Editing a nanobody against Cytadhesion

The target is Cytadhesion from Operophtera brumata, possibly a single domain of the protein. The site is a largely helical surface with adjoining loops, mixing hydrophobic, polar and charged side chains.

Target sequence: MTSKIELVPKEIVALIPQFKGDKRLYHQDLYQRKCDYVIERYGNPGREEQNLYVFNVLTSKLTENAAALLSEREDVVTWSALKELLIQHFGDPRRSALTLS

Starting nanobody sequence: QVQLVESGGGLVQPGGSLRLSCAASGITLSLGATGWYRQAPGKQRELVARSVVEDDPAYADSVKGRFTISRDNDKSTVYLQMNSLKPEDTAVYYCNINYFSRESGTMRNSWGQGTQVTVSS

Backbone model:
Amino acid sequence: MTSKIELVPKEIVALIPQFKGDKRLYHQDLYQRKCDYVIERYGNPGREEQNLYVFNVLTSKLTENAAALLSEREDVVTWSALKELLIQHFGDPRRSALTLS
Amino acid sequence: QVQLVESGGGLVQPGGSLRLSCAASGITLSLGATGWYRQAPGKQRELVARSVVEDDPAYADSVKGRFTISRDNDKSTVYLQMNSLKPEDTAVYYCNINYFSRESGTMRNSWGQGTQVTVSS
């Protein structure tokens, strides 16, 4: 193996709040903003094993309904796909008139 | 194809302990996410414990302090140590592993067949 995984520090992992898939959009918004930060800092285009590791760090904070939803989707393997799935299922935290169902 | 084989379930008295094992032959766990879910009759499957490499595990509130998830990457095995068992812990317990499949080039989400845990009063 020629690649070395850059671990996300425990202090940074702790800043990602748990998200259980409740209907309170501010919990989802906080989760998504922290995940955006972590993926930008620790993701690495072109390094698939690093990206899998970081993705799994983000998903480790999903519990209850959110974890169950993800567990049914083999095709969701990136943060951008997960973020879209969460918005589609639990709603858009920063709602706009253009996203009315 | 990855085969997940759970073991260690059974009948136990309240206050007892069980250790569940999940053998994940054919994959490397080091980068994967591992978890345990449970489902009681007539209820939705719920997360019990989940962990990622070297991060602190997440637990359902109802099992915190009583259950411990762990893994042995060299044996491709995931464990759930269950202590201070209560009748409400009665359920079928399922192992779940998310891993990158180099064969398919995709992330895979594999489930075991389940092992029954019964805590009888």

Numbering runs sequentially along each chain, and CDR1, CDR2 and CDR3 are the nanobody's binding loops. All structures and binding effects here are computed and would need testing by experiment. Each design edits the best design so far and is compared with it, beginning with the starting nanobody.

Q: The starting nanobody has no reliable placement on the target, so its contacts are unknown. What does Arg50Ile do in CDR2?

A: It is predicted to impair binding. Placement stays uncertain, so no contact explains the cost of losing this long, charged side chain.

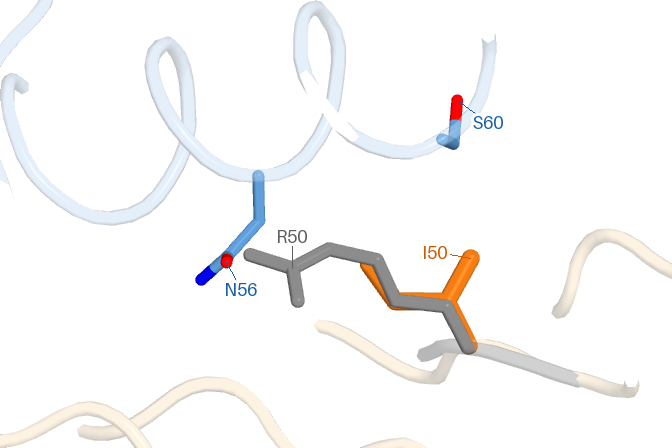
Arg50Ile near target Asn56 and Ser60, with the old binder laid onto the new pose; close-ups show old side chains gray, new ones orange and target residues blue. In every panel, a dashed line is a polar contact in that particular model; some don't hold up in repeat predictions, and the text doesn't count them.

Q: What about Leu31Ser + Asp55Glu + Asn109Thr, an edit in each loop, all without known contacts?

A: Predicted binding is essentially unchanged. The nanobody still finds no dependable position, and the edits are dropped.

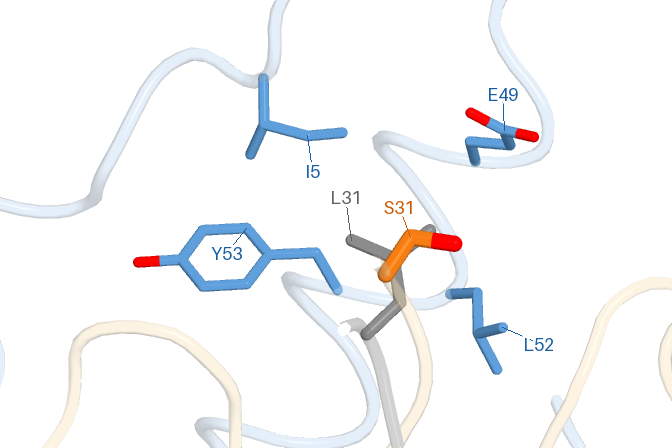
Leu31Ser with target Ile5, Glu49, Leu52 and Tyr53.

Q: How does Ala33Glu + Asn109Ser fare, in CDR1 and CDR3, again with no established contacts?

A: The pair is predicted to impair binding. With the complex still unsettled, neither edit can be singled out.

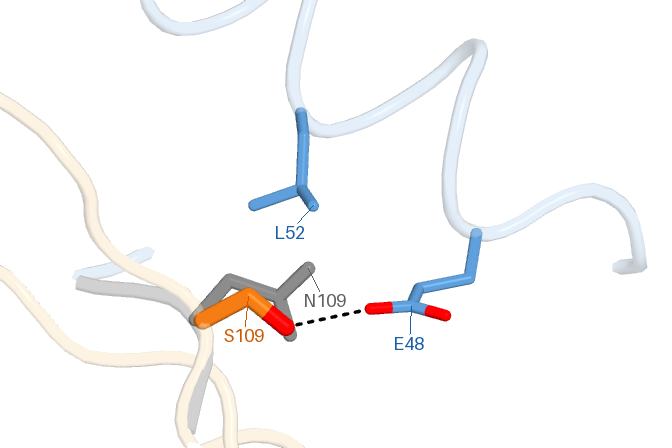
Asn109Ser near target Glu48 and Leu52, with the old binder laid onto the new pose.

Q: What follows from Val52Thr + Glu54Ala, at CDR2 positions with no known partners?

A: Adding a hydroxyl and removing a charge makes little predicted difference. No reliable placement emerges, and the starting nanobody stays.

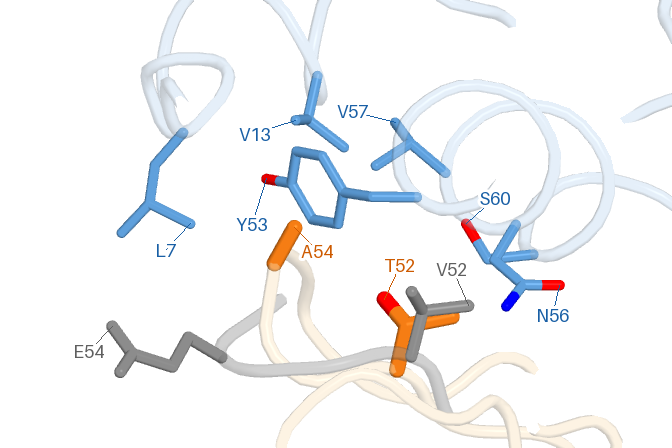
Val52Thr + Glu54Ala with target Leu7, Tyr53, Asn56, Val57 and Ser60.

Q: What does Leu31Tyr + Met107Lys do, replacing hydrophobic residues of unknown contacts in CDR1 and CDR3?

A: It is predicted to improve binding greatly, and becomes the best design so far. The nanobody now has a defined position. Its Tyr31 rests against target Ile5, Leu7 and Tyr53, while its Lys107 lies along target Glu48, Leu52 and Val77 and forms a salt bridge with Glu48.

An aromatic ring suits a hydrophobic patch, and lysine offers both a greasy stem and a charged tip. Both plausibly help, but their shares cannot be separated.

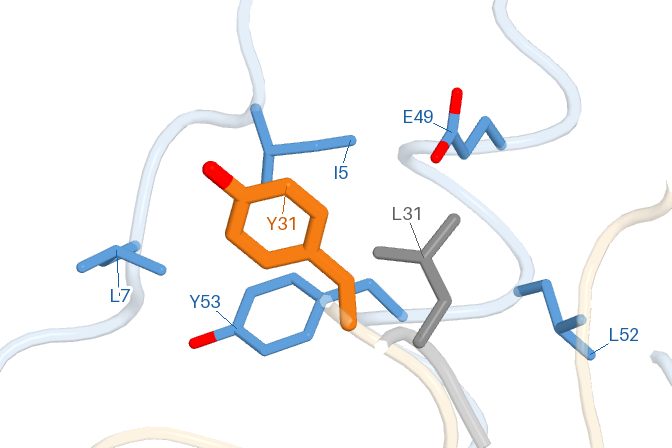
Leu31Tyr with target Ile5, Leu7 and Tyr53.

Q: The binder's Glu54 only grazes target Leu7. What happens with Glu54Gly?

A: This edit is predicted to improve binding and is carried forward. Gly54 merely brushes target Lys10, but the binder's nearby Asp56 gains a salt bridge with that lysine. Glycine's flexible backbone may let CDR2 settle into this pairing.

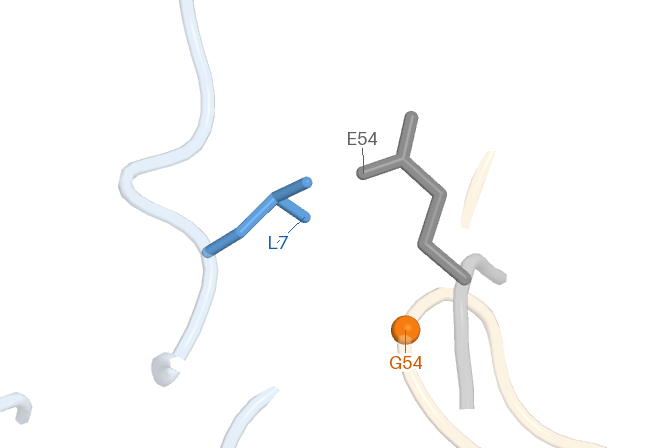
Glu54Gly beside target Leu7.

Q: In CDR1, Ser30 makes no lasting contact with the target. What does Ser30Arg change?

A: Predicted binding stays about level, and the edit is not kept. Arg30 finds no steady partner either, probably explaining its small effect. Elsewhere, binder Val53 gains packing against target Tyr53, while binder Val52 loses it against target Ser60.

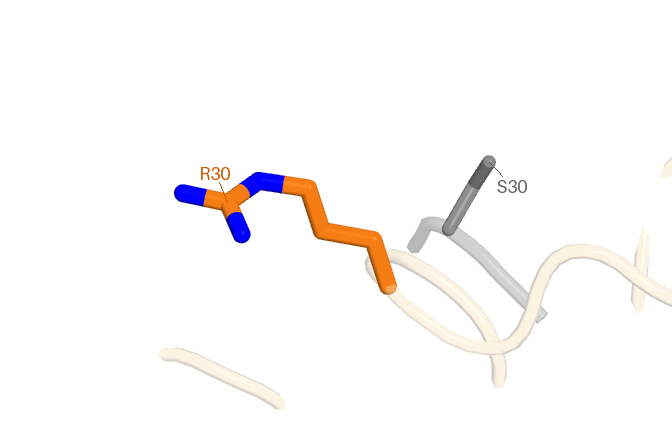
Ser30Arg, with no target residue close enough to be drawn.

Q: The binder's Asn109 lightly touches target Arg73 and Glu74. How does Asn109Arg compare?

A: It is predicted to impair binding, so Asn109 stays. Arg109 hydrogen-bonds to the backbone of target Leu70 and Arg73 and presses against Leu70 and Glu74. These added contacts do not explain the loss, and they show that touching more need not mean a better design.

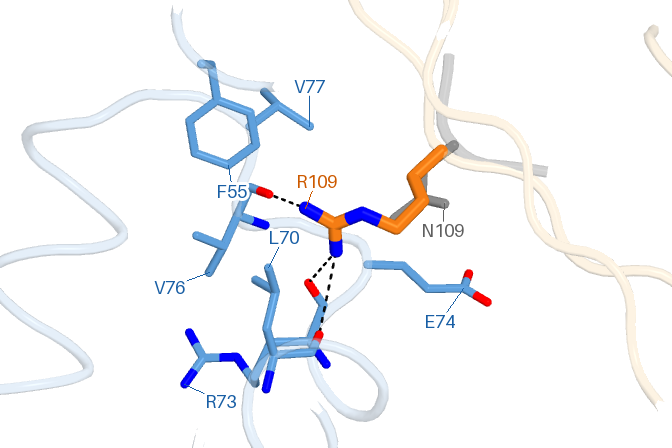
Asn109Arg with target Leu70, Arg73 and Glu74.

Q: Binder Val52 nestles against target Tyr53, Asn56, Val57 and Ser60, and binder Val53 makes a backbone hydrogen bond to target Tyr53. What comes of Val52His + Val53Trp?

A: The pair is predicted to impair binding severely and is discarded. The nanobody loses its defined position. Bulky rings may not fit where the valines sit close to the target, though either edit could be responsible.

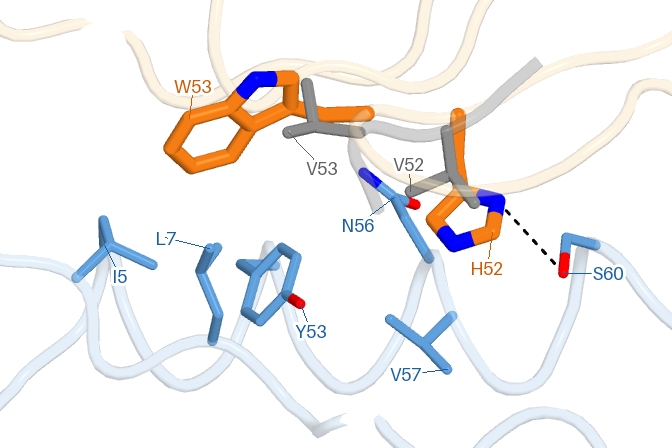
Val52His + Val53Trp with target Tyr53, Asn56, Val57 and Ser60.

Q: In CDR3, Asn98 contacts target Asn56, including through a backbone hydrogen bond, Tyr99 skims target Leu52, and Phe100 leans on target Glu48 and Glu49. What does Asn98Lys + Tyr99Gln + Phe100Tyr do?

A: Together they are predicted to improve binding, and all are carried forward. Lys98 keeps the backbone bond and reaches target Phe55, while Gln99 and Tyr100 touch what their predecessors did. The binder's Arg50 and Asn109 gain hydrogen bonds to the backbone of target Ser60 and Glu74, respectively, although its Asp55 loses a salt bridge with target Lys61.

The gain may reflect a slightly reseated interface, and no single edit can be credited.

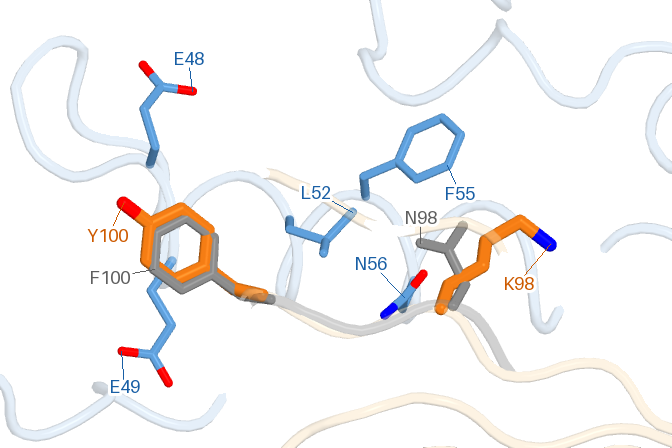
Phe100Tyr and Asn98Lys with target Glu48, Glu49, Phe55 and Asn56.

Q: Binder Lys107 lies against target Leu52 and Val77 and pairs with Glu48. What is the effect of Lys107Arg?

A: Although it keeps the charge, this edit is predicted to impair binding sharply and is dropped. The complex can no longer be modelled reliably. Arginine's broad, flat tip may fit poorly where lysine's slender one reaches the acid.

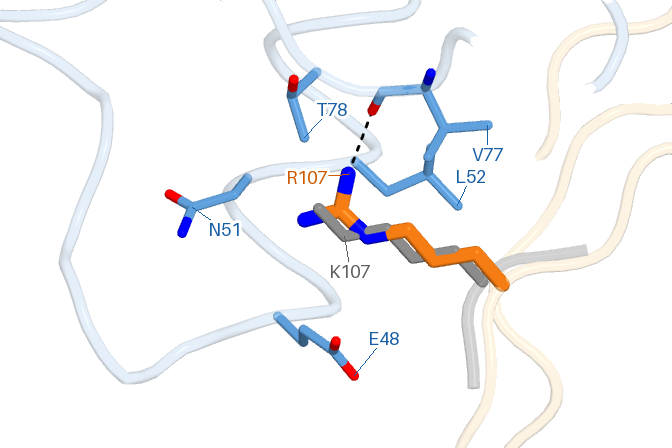
Lys107Arg with target Glu48, Leu52 and Val77.

Q: Binder Tyr31 covers target Ile5 and Leu7, binder Val52 meets target Asn56, Val57 and Ser60, and binder Lys107 bridges to target Glu48. How does Tyr31Lys + Val52Met + Lys107Arg fare?

A: It too is predicted to impair binding heavily, leaving placement uncertain. Lys107Arg does that alone, so little can be learned about the other edits.

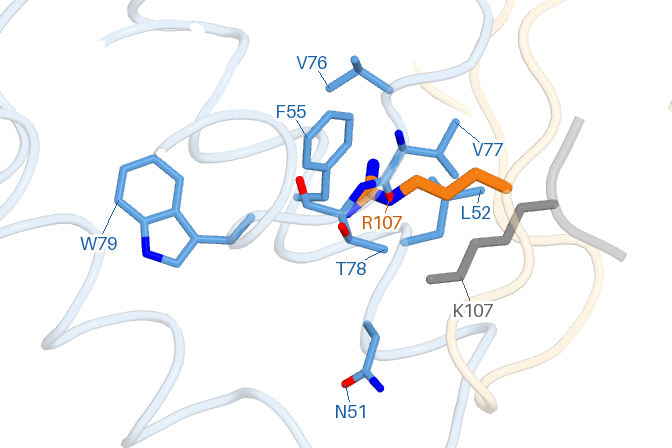
Lys107Arg near target Leu52, Phe55 and Val77, with the variant laid onto the earlier design's pose.

Q: In CDR3, Lys98 touches target Phe55 and Asn56, Arg102 forms a salt bridge with target Glu49, and Asn109 bonds to the backbone of target Glu74. What about Lys98Arg + Arg102Ser + Asn109Asp?

A: The combination is predicted to impair binding greatly, and no trustworthy placement remains. Serine cannot keep the salt bridge, and aspartate brings negative charge toward an acidic residue. Either could matter, as could the bulkier Arg98.

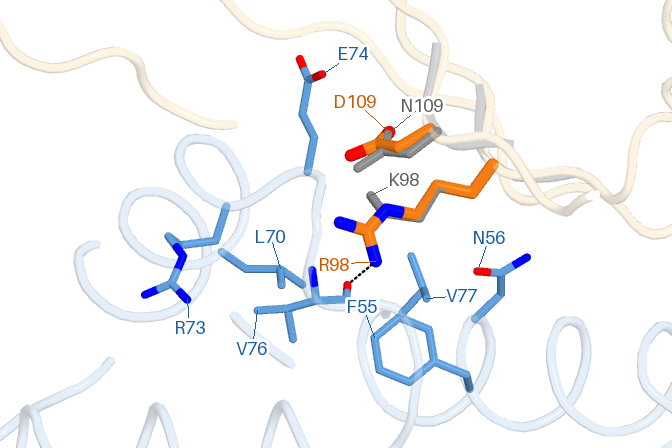
Lys98Arg and Asn109Asp with target Phe55, Asn56 and Glu74.

Q: Binder Val52 sits against target Asn56, Val57 and Ser60. What does Val52Ile do?

A: Predicted binding hardly moves, and valine stays. Ile52 touches the same residues, suggesting room for an extra carbon but little reward for it.

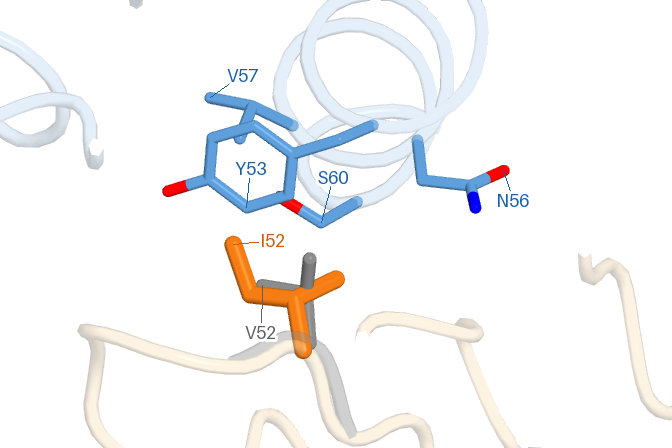
Val52Ile with target Asn56, Val57 and Ser60.

Q: Binder Tyr31 contacts target Ile5 and Leu7, while binder Arg50 lies against target Ser60 and hydrogen-bonds to the backbone of Ser60 and Leu62. What results from Tyr31Phe + Arg50Lys?

A: These conservative edits are predicted to impair binding severely, and the position on the target becomes unclear. Lysine may be unable to reproduce arginine's spread of hydrogen bonds, but the loss of tyrosine's hydroxyl could also contribute.

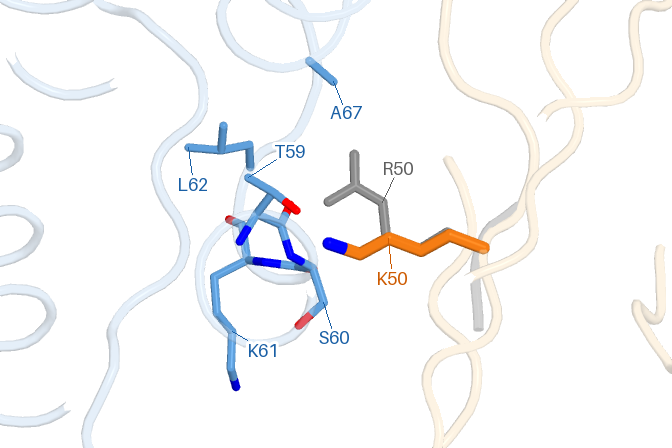
Arg50Lys near target Ser60, Lys61 and Leu62, with the variant laid onto the earlier design's pose.

Q: Binder Gly32 and Gln99 make only glancing contact with target Asn56 and Leu52, respectively. How does Gly32Asn + Gln99Phe compare?

A: It is predicted to impair binding by a wide margin and is set aside. The new residues still make only slight contact, but binder Lys98 loses its backbone bond to target Asn56, and binder Tyr100 and Lys107 lose packing against target Glu49 and Glu48, respectively. One or both larger side chains may nudge CDR3 out of place.

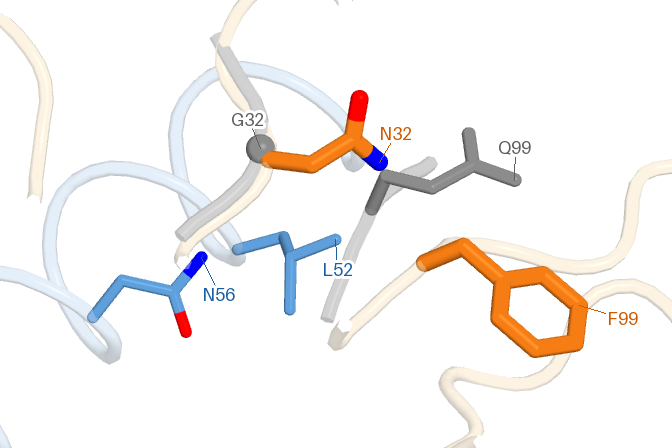
Gly32Asn + Gln99Phe with target Leu52 and Asn56.

Q: Binder Arg50 bonds to the backbone of target Ser60 and Leu62, and binder Asn109 to that of target Glu74. What happens with Arg50Leu + Asn109Asp?

A: The pair is predicted to impair binding drastically, with no dependable placement left. Neither new side chain can normally donate a hydrogen bond, a likely reason, though their effects are not isolated.

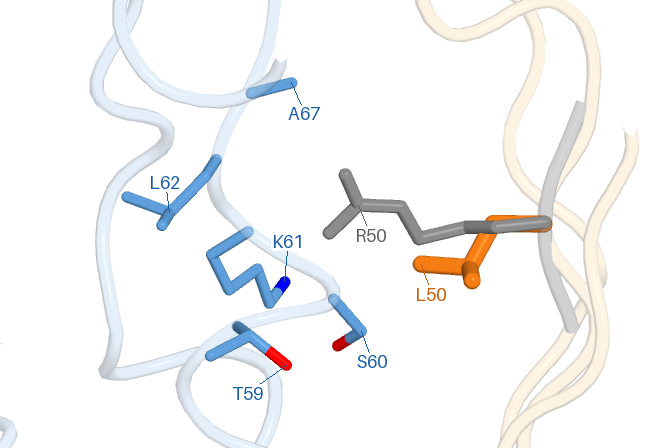
Arg50Leu near target Ser60 and Leu62, with the variant laid onto the earlier design's pose.

The best design overall carries Leu31Tyr + Glu54Gly + Asn98Lys + Tyr99Gln + Phe100Tyr + Met107Lys. It has a confidently modelled interface and is predicted to bind far better than the start.

Final nanobody sequence: QVQLVESGGGLVQPGGSLRLSCAASGITLSYGATGWYRQAPGKQRELVARSVVGDDPAYADSVKGRFTISRDNDKSTVYLQMNSLKPEDTAVYYCNIKQYSRESGTKRNSWGQGTQVTVSS

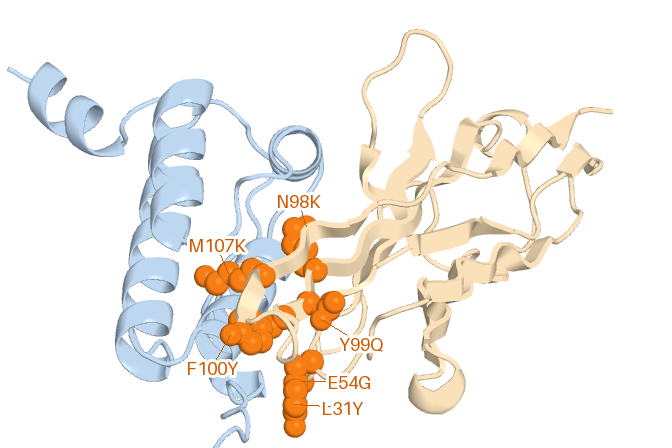
The final complex, with target pale blue, binder pale orange and side chains that differ from the start as orange spheres.

For this target, the predictions favor tyrosine at binder position 31, over target Ile5 and Leu7, and specifically lysine at 107, between target Glu48, Leu52 and Val77. CDR2 does best with Arg50 bonding to the target backbone, a compact hydrophobic residue at 52, and Gly54 near the salt bridge from Asp56 to target Lys10. In CDR3, Lys98 meets target Phe55 and Asn56, Tyr100 and Arg102 face the acidic Glu48 and Glu49, and Asn109 bonds to the Glu74 backbone. The framework adds contacts from Tyr37, Gln44, Leu47 and Trp111 around target Ala67, Ala68 and Ser71.

The predictions argue against arginine at binder positions 107 and 109, and against replacing Arg50. On the less certain evidence of combined edits, they also disfavor rings at 52 and 53, added bulk at 32 and 99, and aspartate at 109.